Q: The target is a Roadblock/LAMTOR2 domain-containing protein from a Patescibacteria bacterium.

Target sequence: MNQEAKEKKEKFQKIILSIITELIEPKKICVIVLANGRYVGIKTTEKDEEKLLKDGLFNNIKKTIVDISNKIYGKGTVTINLRGTF

Starting nanobody, numbered sequentially like the target: QVQLVESGGGLVQPGGSLRLSCAASGSISSLIAVGWYRQAPGEQRESVASMNFLGGTRYADSVKGRFTISRDNAKNTVALQMNSLKPEDTAVYYCHAKVLIDDEVKEYWGQGTQVTVSS

Predicted structure:
Amino acid sequence: MNQEAKEKKEKFQKIILSIITELIEPKKICVIVLANGRYVGIKTTEKDEEKLLKDGLFNNIKKTIVDISNKIYGKGTVTINLRGTF
Amino acid sequence: QVQLVESGGGLVQPGGSLRLSCAASGSISSLIAVGWYRQAPGEQRESVASMNFLGGTRYADSVKGRFTISRDNAKNTVALQMNSLKPEDTAVYYCHAKVLIDDEVKEYWGQGTQVTVSS
Repeated sequence: MNQEAKEKKEKFQKIILSIITELIEPKKICVIVLANGRYVGIKTTEKDEEKLLKDGLFNNIKKTIVDISNKIYGKGTVTINLRGTF
Repeated sequence: QVQLVESGGGLVQPGGSLRLSCAASGSISSLIAVGWYRQAPGEQRESVASMNFLGGTRYADSVKGRFTISRDNAKNTVALQMNSLKPEDTAVYYCHAKVLIDDEVKEYWGQGTQVTVSS
């Protein structure tokens, strides 16, 4: 991975983390970005995952993540998944 | 690029009300969260109320039911309505914004406005 790709990945990860932190204040969270921003994996505690899934919040978060991925990496399909819990 | 200026602080009696306002200069087109923090003498700064970009609100337990955060996007302002004020609400109140500018997360703080609740 070259320096430009590393910087894009880190920028994207920071934005996603900031968004989720402001929405649910997670006790523990891991954000993984792969496939040049086309895959985003999120892992948190069971309780915080419940918060994410409440009232359609995760769907709104996914829409925001897609918009940001398109700005950073260009338009494309983005897969966003919960990757289990801590 | 963004400046935050608080207003509306002052001296009130217990049980009274105040409305704080925070004016933002600059573009806040990609807001992540806005909020209010407070700091009393000799204490750590604490979160009082916040509103995320989806409109969800959070309040400190000590202010729930008494304080209401609101936002006016057209005026780039955030307000804190404080009702049933108590002496323990005495503090400097700070406006805080977390925003996305040019795909970077940036945080801004106001200078603070004094709220004093005393007889």

All structures and binding effects here are computed, and none is measured.

What does I32L + F53R + L54R do to the nanobody?

A: It ranks far lower, with no reliable binding pose. In the starting design, I32 in CDR1 rests against the target's S18 and E22. In CDR2, F53 covers the target's I19 and L23, and L54 also meets L23. Two charged arginines probably suit this hydrophobic patch poorly, though no replacement is tested alone.

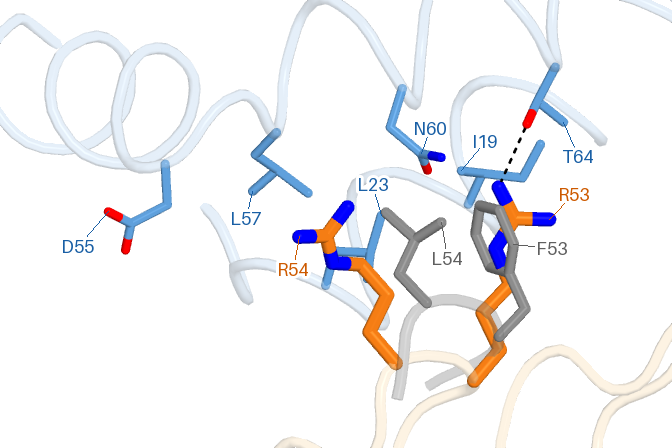
L54R and F53R near the target's I19, L23 and N60, with old side chains gray, new ones orange and target residues blue. The close-ups each come from a single predicted structure, whose polar contacts are dashed; the description keeps to bonds found in a majority of the models.

Q: How about I32L + A33P + D103E?

A: The predicted effect is strongly negative, and the pose is uncertain. The binder's I32 and A33 both lie against the target's E22, while D103 in CDR3 forms a salt bridge with the target's K71. Glutamate keeps that charge, so I would sooner suspect CDR1, where proline restricts the backbone and leucine changes the branching.

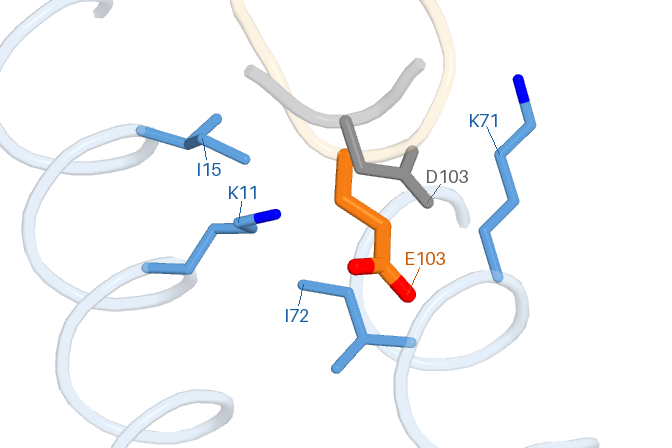
D103E with the target's K11, I15, K71 and I72.

Q: And V34I + D103Y + K106R?

A: The ranking is essentially unchanged, so the starting design stays. Y103 gives up the salt bridge but hydrogen-bonds to the backbone of the target's K71 and lies against K71 and I72. The binder's E104 gains a salt bridge to the target's K11. Positions 34 in CDR1 and 106 in CDR3 make no lasting contact. A negative charge at 103 appears dispensable.

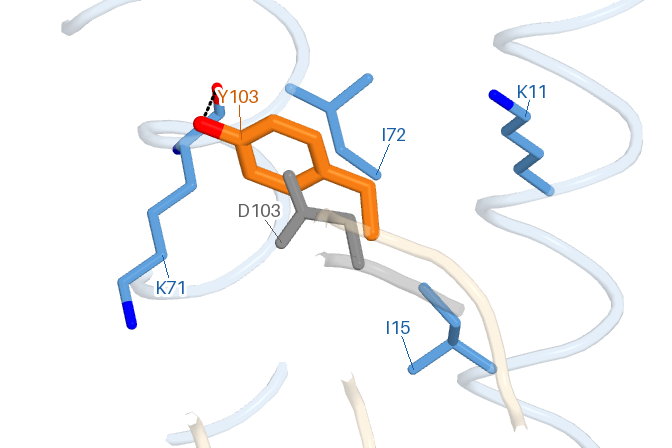
D103Y beside the target's K71 and I72.

Q: What happens with I32Y + L100N?

A: This candidate ranks much lower and yields no dependable pose. L100 in CDR3 normally sits against the target's I15 and I68, hydrophobic partners that offer little to a polar asparagine. Tyrosine may also crowd the binder's contact with the target's S18 and E22. Either could be responsible.

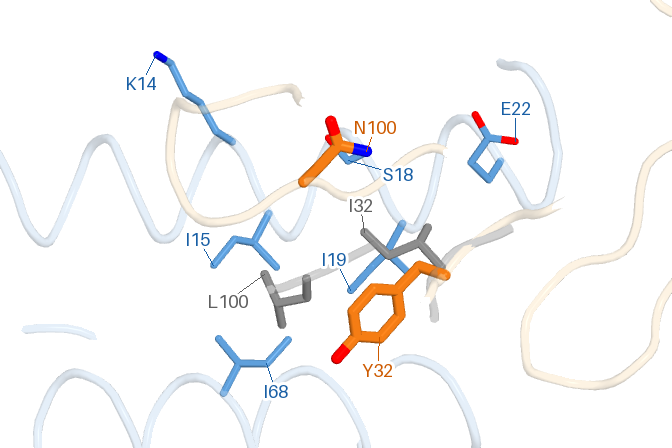
I32Y and L100N laid onto the earlier design's pose, near the target's I15, S18, E22 and I68.

Q: What about R58M + L100Q + D103T?

A: The predicted effect is sharply negative, again without a trustworthy pose. R58 in CDR2 has a salt bridge to the target's E25 and a hydrogen bond to the backbone of its L23, and a methionine side chain can supply neither. Glutamine puts a polar group at 100, and threonine removes the charge at 103. Their shares of the loss cannot be separated.

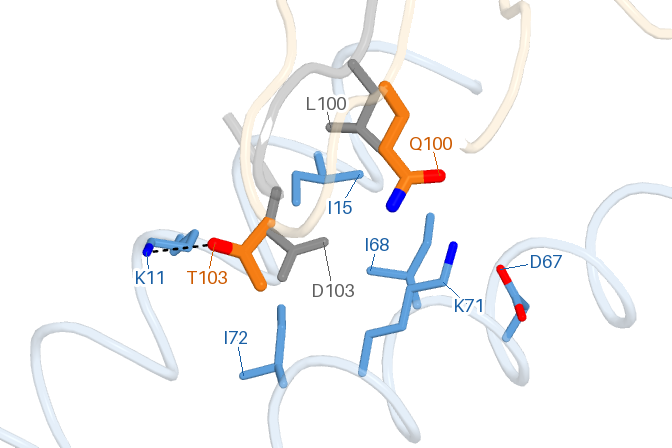
D103T and L100Q among the target's I15, I68, K71 and I72.

Q: How does I28L + L100V fare?

A: It ranks higher and becomes the running best. The smaller V100 stays hydrophobic and keeps the target's I15, although it no longer reaches I68. The binder's E104 gains contact and a salt bridge with the target's K11. Position 28 in CDR1 has no steady target contact either way, so the source of the gain is unclear.

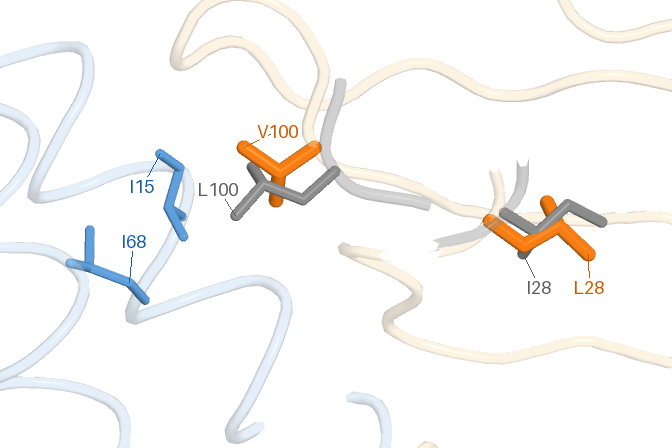
L100V and I28L, shown with the target's I15 and I68.

Q: On that design, what does N52H + L54S + D103L do?

A: The predicted effect is positive, and all three carry forward. In CDR2, N52 touches only the target's L23, whereas H52 also reaches E22 and I61 and hydrogen-bonds to the backbone of I19. Position 54 trades packing on the target's L23 and N60 for L57 and I61, and its backbone hydrogen-bonds to N60. The binder's F53 moves from L23 to I61, while R58 loses contacts with E22 and E25.

In CDR3, L103 adds packing on the target's K71 to that on I72, plausibly using the lysine's hydrocarbon stem. The individual contributions are not resolved here.

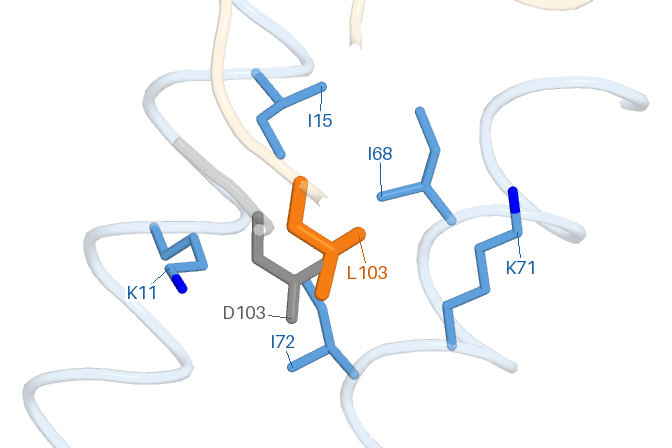
D103L near the target's I15, K71 and I72.

Q: What comes of S50N + S54M + G56W, all in CDR2?

A: The candidate ranks far below the running best. M54 meets the target's L23 and N60, losing serine's contacts with L57 and I61 and the backbone hydrogen bond. W56 reaches L57, which glycine only grazes, and N50 loses a faint touch on E22. The binder's H52 also loses its bond to I19 and its contact with I61. The added bulk probably unseats the loop.

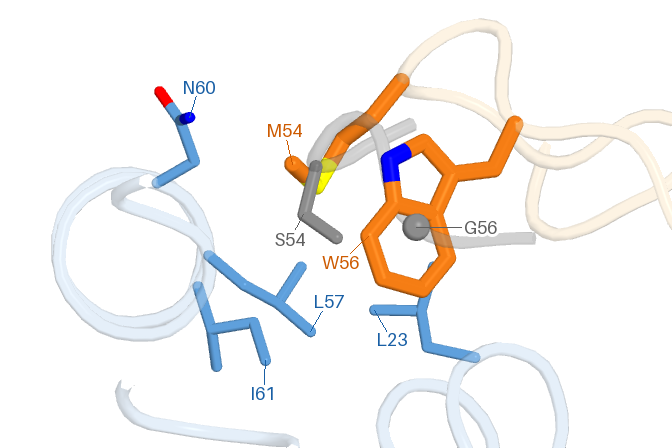
S54M and G56W with the target's L23, L57, N60 and I61.

Q: And V34I + S50H + K106V?

A: This one ranks higher, giving a new running best. Positions 34 and 106 still lack steady target contacts, and H50, like the serine, only brushes the target's E22. The visible difference is at the binder's R58, which leaves the backbone of the target's T21 and engages E22 through packing, a salt bridge and a backbone hydrogen bond. The replacements may help indirectly by positioning that arginine.

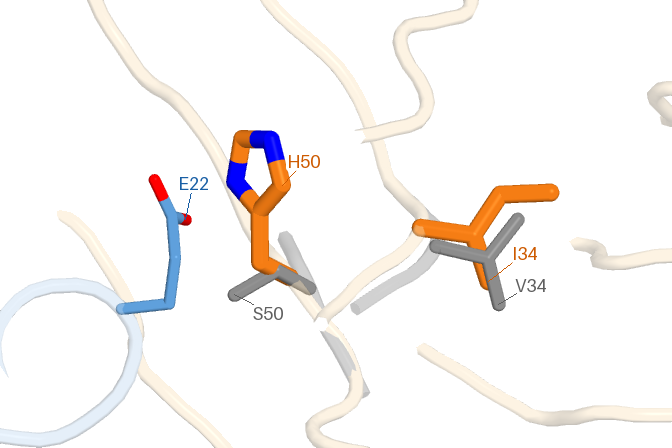
S50H and V34I, shown with the target's E22.

Q: What is the effect of F53L + G55Q in CDR2?

A: It is predicted to be strongly negative. L53 touches the same target residues as phenylalanine, I19, I61 and T64. Q55 adds a hydrogen bond to the target's N60, where glycine only skims L57. However, the binder's S54 loses its hold on L57, N60 and I61. The loop may need glycine's backbone freedom, the aromatic ring's breadth, or both.

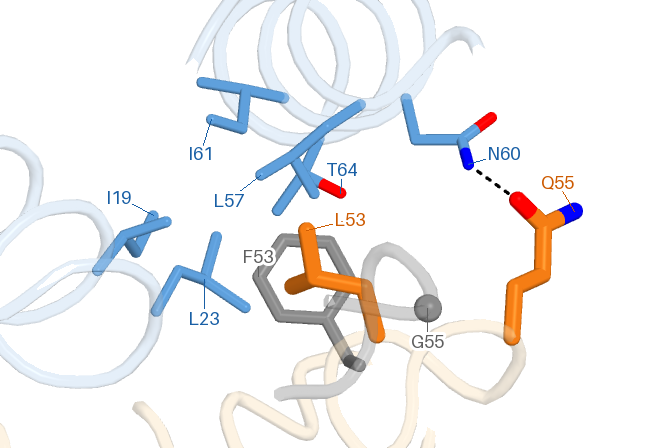
F53L and G55Q near the target's I19, N60, I61 and T64.

Q: How does G55S + R58V + E104W do?

A: It ranks much lower, and no convincing pose emerges. Valine cannot reproduce R58's salt bridge to the target's E22, and serine may constrain the loop at 55. E104 in CDR3 has only a slight contact with the target's K11 by now, so the cost of tryptophan is hard to judge.

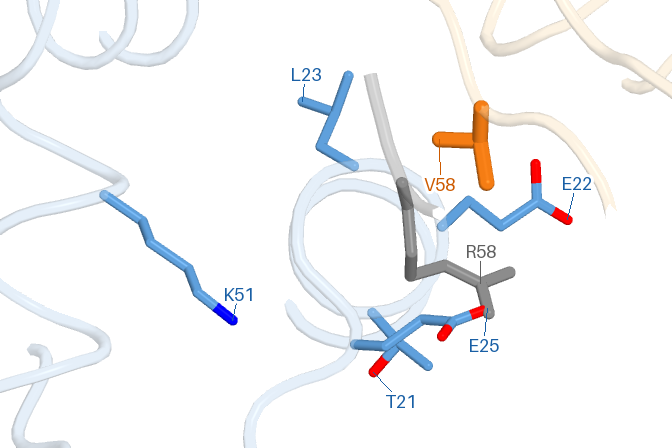
R58V with the target's T21, E22 and L23.

Q: What about H52N alone?

A: The predicted effect is large and negative. Asparagine keeps only the target's L23, losing E22, I61 and the hydrogen bond to I19's backbone. The binder's S54 loses its contacts too. This single replacement shows that histidine matters here, probably because its ring both packs and hydrogen-bonds, helping to seat the rest of CDR2.

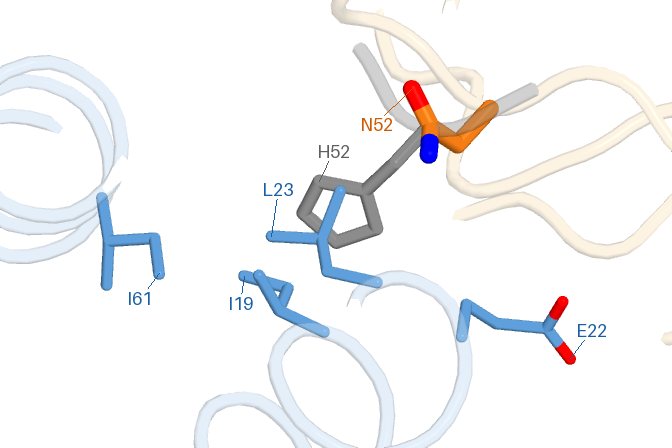
H52N among the target's I19, E22, L23 and I61.

Q: And H52L + T57I + R58H?

A: The ranking falls far lower, and the pose shifts. L52 lies against the target's L23, N60 and I61 but cannot make histidine's hydrogen bond. CDR2 position 57 loses its backbone hydrogen bond to the target's K51, and H58 holds L23 without the salt bridge to E22. The binder's I32 and A33 leave E22 as well. New hydrogen bonds from its S30, Y37 and H50 apparently do not compensate.

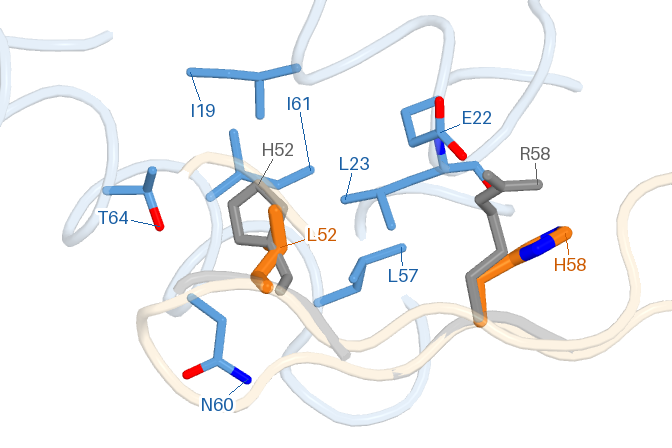
H52L and R58H, with the old binder laid onto the new pose, near the target's E22, L23 and I61.

Q: What does A33D + S54P + G56S do?

A: Its predicted effect is heavily negative, with no credible pose. Aspartate would put a negative charge where A33 meets the target's acidic E22. Proline lacks a backbone NH and could disrupt the bond from position 54 to the target's N60, while serine at 56 removes a flexible glycine. Any of these could contribute.

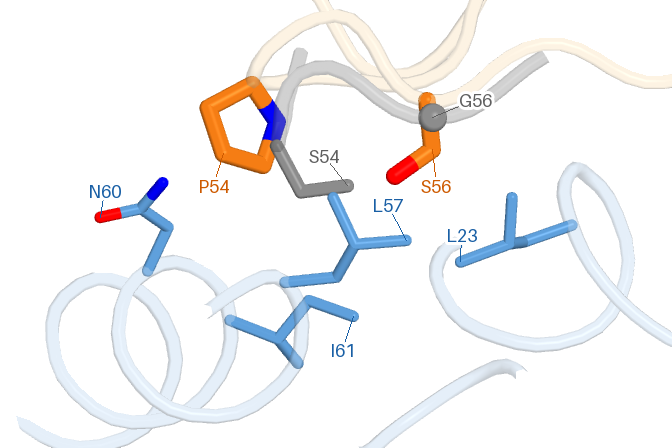
S54P and G56S laid onto the earlier design's pose, near the target's L57, N60 and I61.

Q: How about V100L by itself?

A: It ranks higher and takes over as the running best. Valine now scarcely reaches the target's I15, whereas leucine contacts both I15 and I68. The longer side chain seems to fill this site better, even though the binder's I32 loses the target's S18 and V105 loses I15. The earlier gain with valine may therefore have come from I28L, or depended on the surrounding sequence.

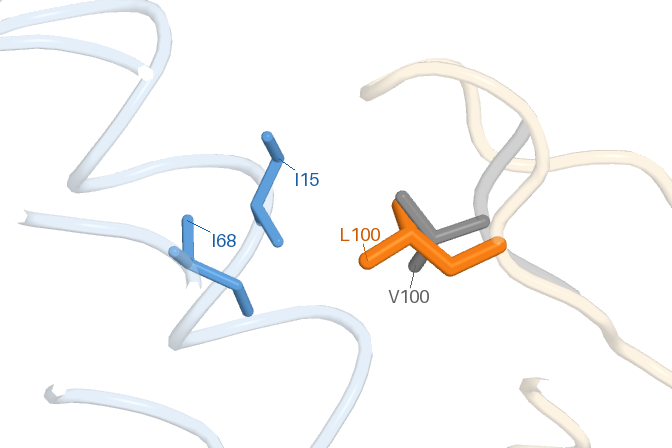
V100L beside the target's I15 and I68.

Q: And R58G?

A: The candidate ranks far lower and is not kept. Glycine loses all of arginine's contacts with the target's E22 and L23, and the binder's T57 loses its bond to the target's K51. Since nothing else is replaced, R58 clearly matters in these predictions, probably through both its charge and its reach.

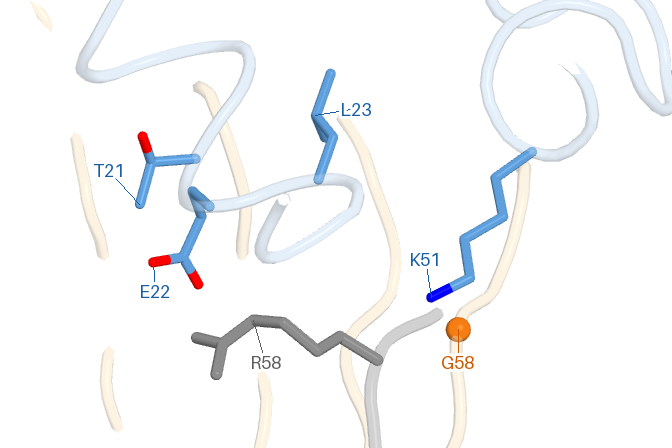
R58G with the target's E22, L23 and K51.

Q: Which design is best overall?

A: The one carrying I28L + V34I + S50H + N52H + L54S + D103L + K106V, with leucine restored at 100. It ranks far higher than the start, and its interface is predicted with confidence.

Final sequence: QVQLVESGGGLVQPGGSLRLSCAASGSLSSLIAIGWYRQAPGEQRESVAHMHFSGGTRYADSVKGRFTISRDNAKNTVALQMNSLKPEDTAVYYCHAKVLIDLEVVEYWGQGTQVTVSS

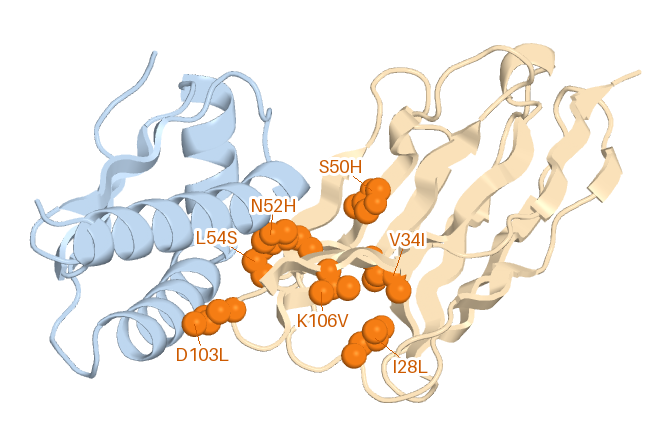
The final complex, with the target pale blue, the binder pale orange and side chains that differ from the start as orange spheres.

Q: What does this target want from a binder?

A: The predictions favor hydrophobic packing on its helices, with positive charge around its E22. Single replacements give the firmest support to three binder residues: H52 for packing and a hydrogen bond to the target's I19, R58 for a salt bridge to E22, and L100 for reaching I15 and I68.

The favored design also surrounds the target's E22 with I32, A33 and a salt bridge from K98. Its aromatic F53 covers the target's I19, I61 and T64, its small S54 fits by L57 and N60, and its hydrophobic L103 meets K11, I15, K71 and I72.

The predictions argue against losing H52 or R58. Less certainly, since these changes come in groups, they disfavor polar side chains at 100, arginines at 53 and 54, proline or aspartate at 33, and replacing I32 or the glycines at 55 and 56.